Interviewer: An aspartate sits beside a leucine on a helix of our target, a SPOR domain-containing protein from Bacteroidota. The target is: MAKIAVKTYKEAVEATPDVKNCFQAGLSGLGTNSTKVNAVNTRLFNGSVNIDLCTATKYANENRWDYSFGYNDKAYFIEVHPANTSEVDVVIKKLQWLKNWLSSQAPELNKIKAQTPYYWIQSGKGAILPGSNQARKVAQAGIKPMPSLRLS

The starting minibinder is: QSRLSRLRARFARMRRAMLEDGSLSAINELYDEFRELRRAMGRSSDDAFRRLFRAFLRFVARYLAWRARQ

Co-folded model of the target and the binder:
């Protein structure tokens, strides 16, 4: 049986031209939002990337996703965004951009994504109106906003 | 005085500091502040903000190019 070589998180970032120069230790790539992600074992964080910042020049007018980080050599992708009902369509567009970008420009990161790799972490106190079309869109996309993310 | 003026001053200090001890972490934090101000301004963002943010992004591109050569 041929063994497929699986890259570490750092190697996957370095293999991705759009973000290879943006690798940072721990959660430093999340900037002020690093406090919104934590874990049972912080030694398992493999680094992080500010995707939005690092792709801003090449993809200036696109709905870029915010961040990636590695945990236990799996890739996670988080968007920190207000959770008002009016923001749902924007976050879903950002998720679509991310999935397209992963498949076309970041295949090595795409290969190592976690089983549940996409998260919306809400900024601020907004909430999606229950029963709205937007609440249904969020449920269908599987990215309900949460106040923070804790990895086990 | 205003949030825009404070961002302008922070960016100017960052440009000077980058020649001596630049940090991608500091760039990330300032970028977050630019994004938050843009969100707060909504559709009413003015020319001064857009010019400053564009100048900051051009600086970031130069920094990343420099970093790739180290």
């Amino acid at each position: 049986m041929a063994k497929i070589a699986v890259k570490t998180y750092k190697e996957a970032v370095e293999a991705t031209p759009d973000v290879k120069n943006c690798f940072q230790a721990g959660l430093s790539g999340l900037g002020t939002n690093s406090t919104k992600v934590n874990a049972v074992n912080t030694r398992l964080f493999n680094g992080s990337v500010n995707i939005d910042l690092c792709t801003a020049t090449k993809y200036a007018n696109e709905n870029r996703w915010d961040y990636s980080f590695g945990y236990n050599d799996k890739a996670y992708f988080i968007e920190v965004h207000p959770a008002n009902t009016s923001e749902v369509d924007v976050v879903i567009k950002k998720l679509q951009w991310l999935k397209n970008w992963l498949s076309s420009q970041a295949p090595e990161l795409n290969k190592i994504k976690a089983q549940t790799p996409y998260y919306w972490i809400q900024s601020g106190k907004g909430a999606i109106l229950p029963g709205s079309n937007q609440a249904r869109k969020v449920a269908q996309a599987g990215i309900k906003p949460m106040p923070s993310l804790r990895l086990s | 005085q205003s949030r825009l003026s404070r961002l302008r001053a922070r960016f100017a200090r960052m440009r000077r500091a980058m020649l001596e001890d630049g940090s991608l972490s500091a760039i990330n934090e300032l970028y977050d502040e630019f994004r938050e101000l843009r969100r707060a301004m909504g559709r009413s963002s003015d020319d001064a903000f857009r010019r400053l943010f564009r100048a900051f992004l051009r600086f970031v591109a130069r920094y990343l190019a420099w970093r790739a050569r180290q």

How do they meet?

Designer: The binder's second helix lies across that pair, target D52 and L53, with its third helix alongside. Every structure and binding effect here is computed, not measured. Each mutant is compared with the reference, the best design so far.

Interviewer: Is R35N with R67N stronger, weaker or unchanged?

Designer: Weaker, by prediction. Binder R35 forms salt bridges with target D52 and D66 and hydrogen-bonds to Y67; short, neutral asparagine only grazes D52. Binder position 67 also loses its bonds to the target backbone at N21 and F23. Either loss could matter.

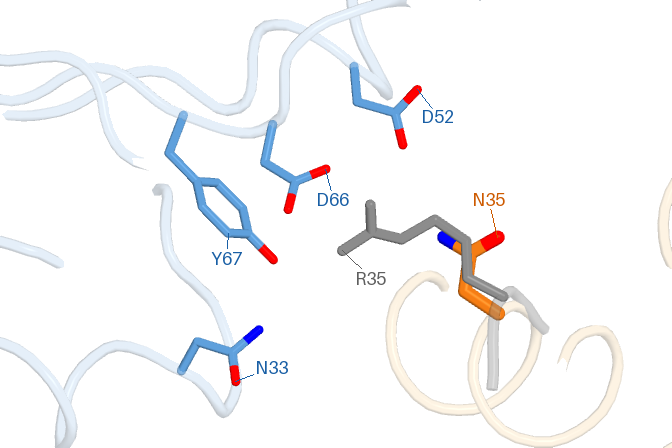
R35N near target D52, D66 and Y67, with the old side chain gray, the new orange and the target blue. The close-ups each come from a single predicted structure, whose polar contacts are dashed; only those that persist from model to model count as bonds in the text.

Interviewer: Do N28T and E29Y make the association less stable?

Designer: No, it is predicted to be more stable, and this becomes the reference. Binder T28 keeps a hydrogen bond to target Q24 and trades other bonds for packing against G29 and N50. Y29, like the glutamate, rests on target T32. A closer fit may explain the gain.

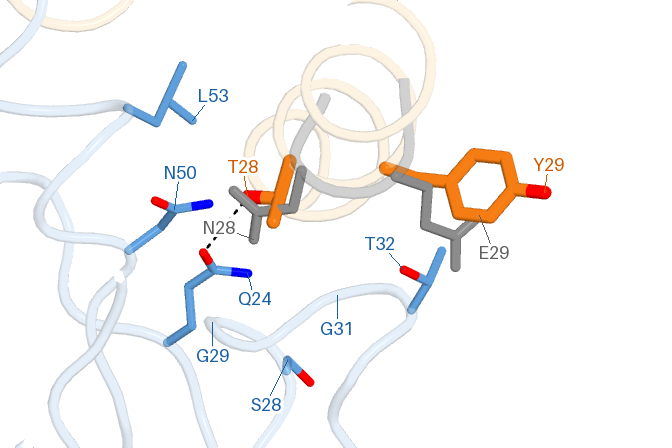
N28T and E29Y near target Q24, G29, T32 and N50.

Interviewer: Should I prioritize Y31L with R67H?

Designer: No, predicted binding falls sharply. Binder Y31 hydrogen-bonds to target D52 and packs against D52 and L53, while R67 bonds to the target backbone. Leucine lacks the hydroxyl and histidine the reach, but the mutant has no reliable placement to inspect.

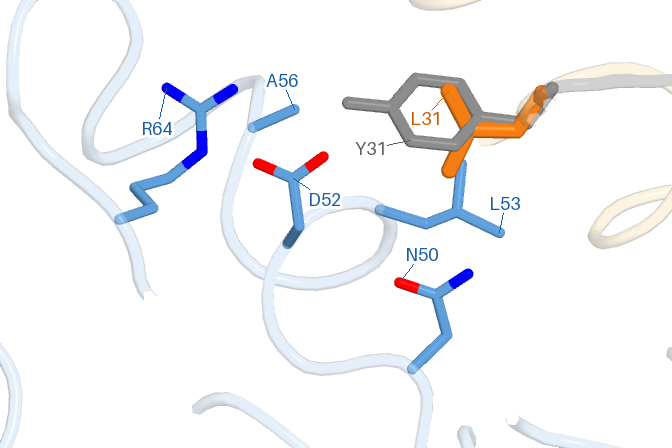
Y31L laid onto the earlier pose, near target D52 and L53.

Interviewer: Should R15E with D32T bind worse than the reference?

Designer: Yes, it is expected to. Binder position 15 makes no lasting contact either way. The new threonine keeps the hydrogen bonds to target T32 but loses the packing, and binder R35 now lies near the like-charged target K94. The cause is uncertain.

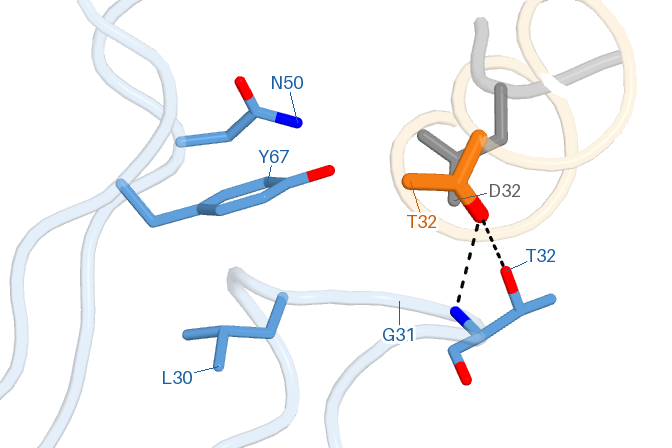
D32T near target G31, T32 and Y67.

Interviewer: With F56Y and L57R, does the binder hold on differently?

Designer: It holds better in the model, so both carry forward. Neither new residue steadily touches the target. Binder L64 gains packing on target C54 and D32 loses a hydrogen bond, so the contacts offer no clear explanation.

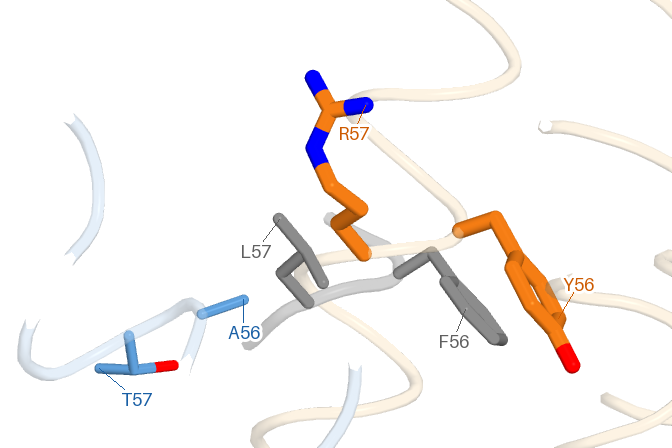
F56Y and L57R with target A56 and T57.

Interviewer: Would D32N with R39M hurt binding?

Designer: Yes, it's predicted to. Binder M39 packs on target P82 as arginine does. N32 bonds to target L30, N50 and Y67 but abandons the T32 backbone, possibly an important anchor.

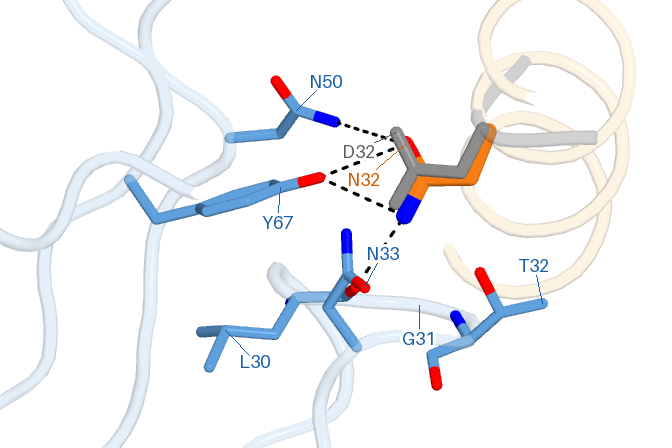
D32N near target L30, T32, N50 and Y67.

Interviewer: How would you classify Y29F with V60K?

Designer: As a much weaker predicted binder, with no trustworthy pose. In the reference, binder Y29 covers target G31 and T32, and V60 packs on L53. Phenylalanine keeps the ring, so I suspect the charged lysine beside that leucine.

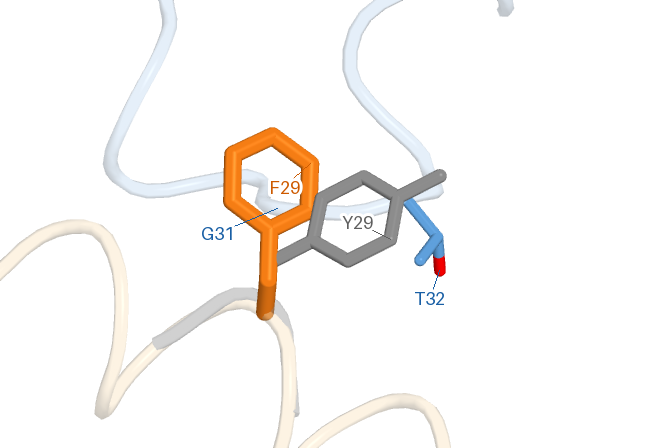
Y29F near target G31 and T32.

Interviewer: Do Y31L and E36A destabilize the complex?

Designer: Yes, greatly, in a prediction that leaves the pose uncertain. Binder E36 only brushes target N33 here, so losing Y31's hold on target D52 and L53 seems the likelier cause.

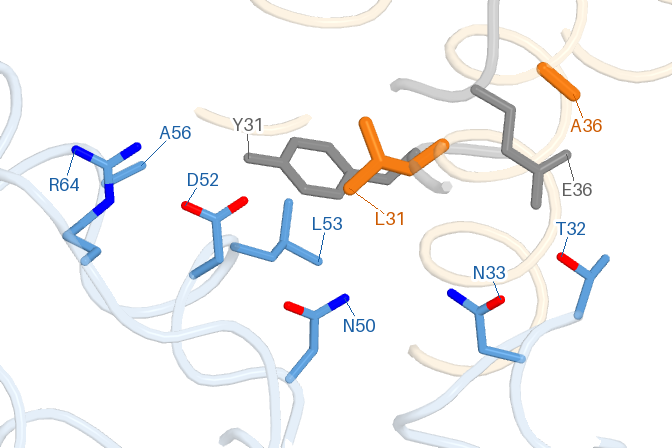
Y31L and E36A near target N33, D52 and L53.

Interviewer: Does I27V with D32T deserve priority?

Designer: Not particularly; computed binding is about unchanged. Both isoleucine and valine skim target L53. The binder's new threonine keeps the bond to the target's T32 backbone and trades a bond to Y67 for other contacts, so it can be tolerated.

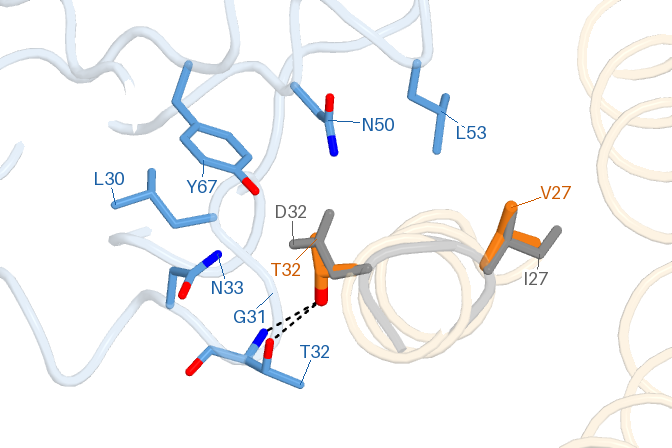
I27V and D32T near target G31, T32, L53 and Y67.

Interviewer: Should S25L with Y31H fall below the reference?

Designer: Yes, far below in predicted binding. Binder L25 adds packing on target S28. H31 still bonds to target D52 and touches L53, but no longer packs on D52, and binder T28 and D32 lose packing too. The hydrogen bond alone seems insufficient.

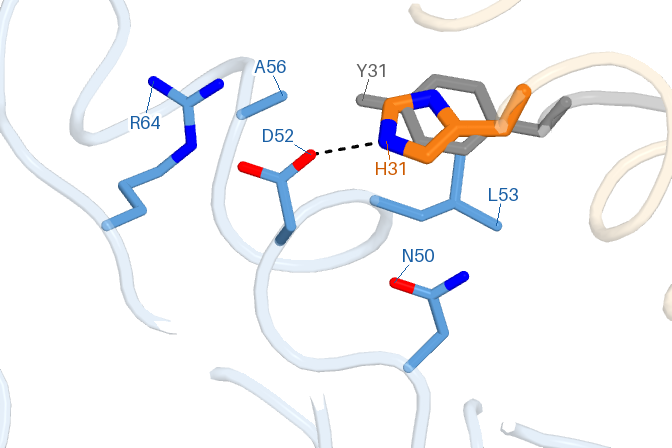
Y31H near target D52 and L53.

Interviewer: Do E36I and A68T change the hold?

Designer: Yes, the modelled hold is much weaker. Binder T68 gains a bond to target N21, while position 36 goes from brushing target N33 to brushing T32. These contacts don't explain the drop.

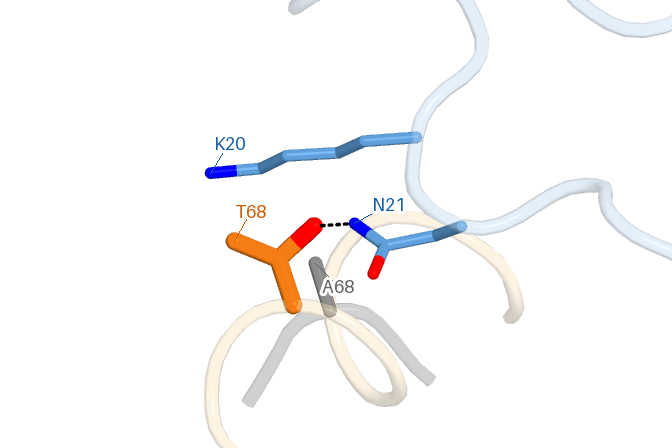
A68T near target K20 and N21.

Interviewer: Would L24F with A68G hurt?

Designer: No real effect is predicted. Binder F24 packs on target C22 and Q24 as leucine does, suggesting room for either hydrophobic shape. Position 68 remains marginal to target N21.

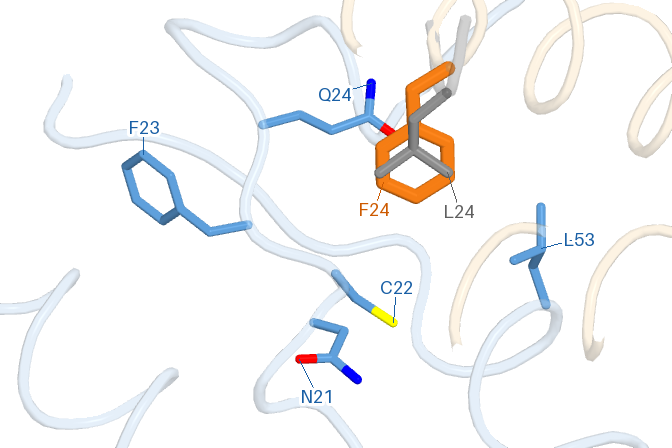
L24F near target C22 and Q24.

Interviewer: Where does Y29E with D32Q belong?

Designer: Among the weaker predicted binders. Binder E29 loses the ring's packing on target G31 and T32. The longer Q32 keeps only the bond to target Y67, so both positions let go of the same loop.

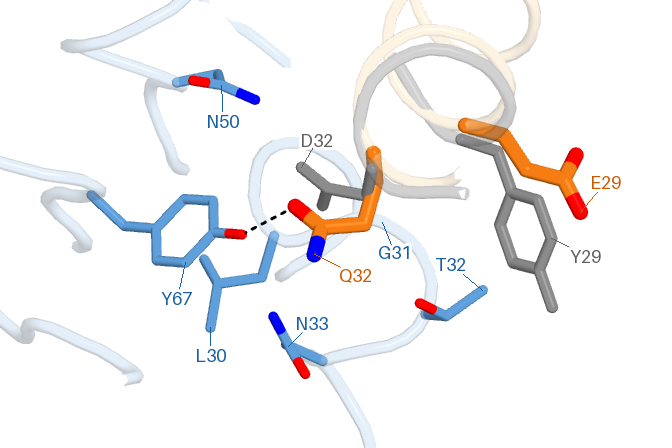
Y29E and D32Q near target G31, T32 and Y67.

Interviewer: Do L24E and Y31F make the association less stable?

Designer: Yes, far less by prediction, with no dependable pose. Phenylalanine lacks the hydroxyl that bonds to target D52, and glutamate puts charge where leucine packs on target C22 and Q24. Either could be responsible.

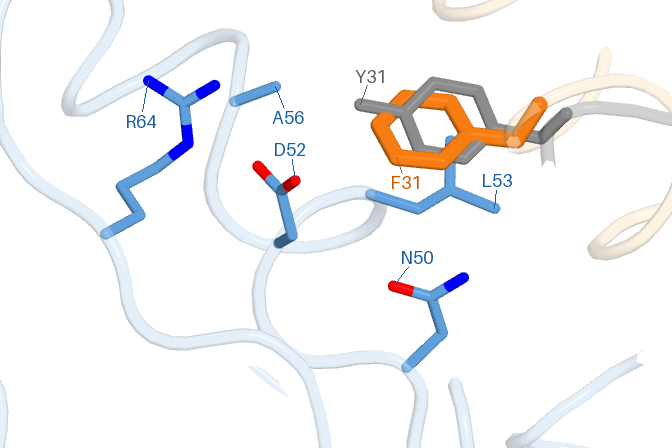
Y31F near target D52 and L53.

Interviewer: Should I prioritize D32S with R39Y?

Designer: Yes, predicted binding rises, making this the reference. Small binder S32 keeps the bond to target T32's backbone and nestles against G31. Y39 keeps the packing on target P82 and adds packing and a hydrogen bond with H81. Binder E36 also gains a bond to target N33. The mutations' shares can't be separated.

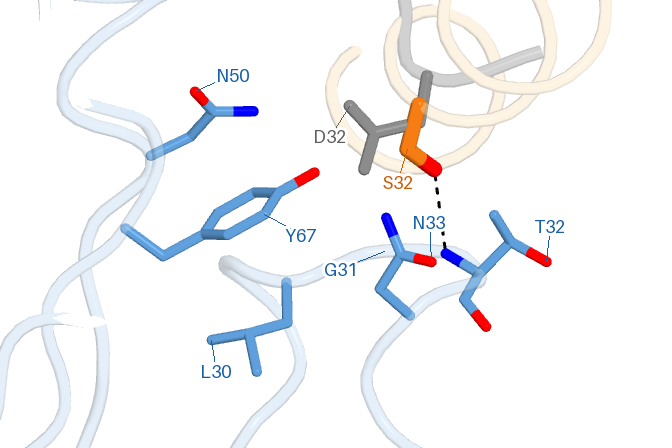
D32S near target G31, T32 and N33.

Interviewer: Should R35K with D46S bind worse?

Designer: No, it is expected to bind about the same. Binder K35 preserves the salt bridges to target D52 and D66, so a long, positive side chain seems enough. Binder position 46, in a loop, has no stable contact either way.

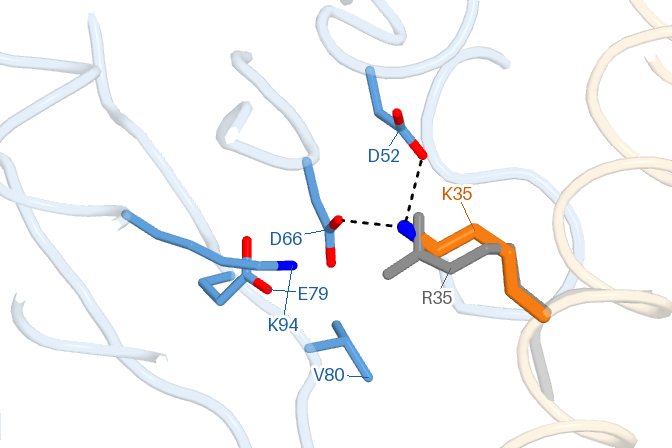
R35K near target D52, D66 and K94.

Interviewer: Does swapping in E36K and L64I alter the grip?

Designer: Yes, it loosens greatly in the prediction. Binder I64 still packs on target L53, but K36 forfeits glutamate's hydrogen bonds to target N33 and S123, and binder R67 loses its bond to N21. The charge reversal is a plausible cause.

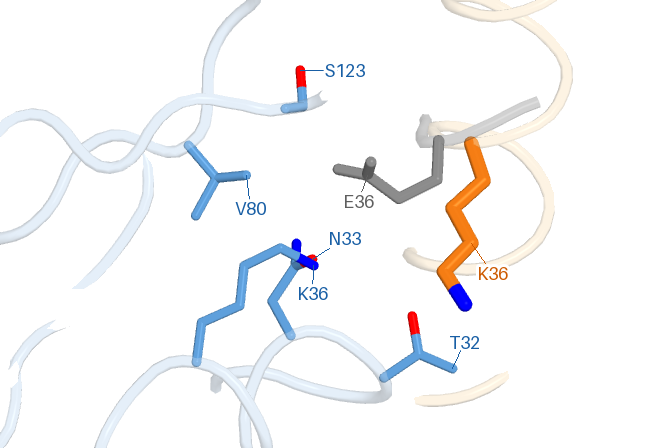
E36K near target N33, K36 and S123.

Interviewer: Which design comes out best?

Designer: The one carrying N28T, E29Y, D32S, R39Y, F56Y and L57R. It has a confidently modelled interface and is predicted to bind far better than the start: QSRLSRLRARFARMRRAMLEDGSLSAITYLYSEFRELRYAMGRSSDDAFRRLFRAYRRFVARYLAWRARQ

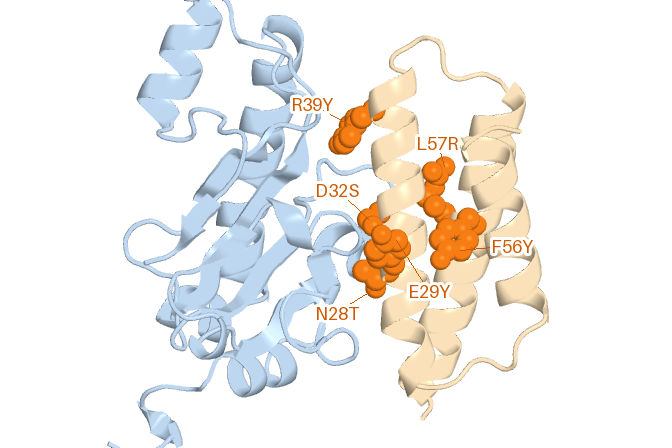
The final complex, target pale blue and binder pale orange, with changed side chains as orange spheres.

Interviewer: What does this target want from a binder?

Designer: The predictions favor binder Y31 against target D52 and L53, with arginine or lysine at 35 bridging D52 and D66. Along the target's G31 to N33 loop, they favor a ring at binder 29, a small backbone-bonding residue at 32 and glutamate at 36. Binder T28 fits by target Q24 and N50, and Y39 by H81 and P82. Hydrophobic residues at binder 24, 60 and 64 cover target C22 and L53, while R67 reaches the N21 backbone.

Since mutations come in pairs, individual roles remain inferences. Still, the predictions argue against replacing binder Y31 or E36, removing the positive charge at 35, using amides at 32, or putting charge at 24 or 60.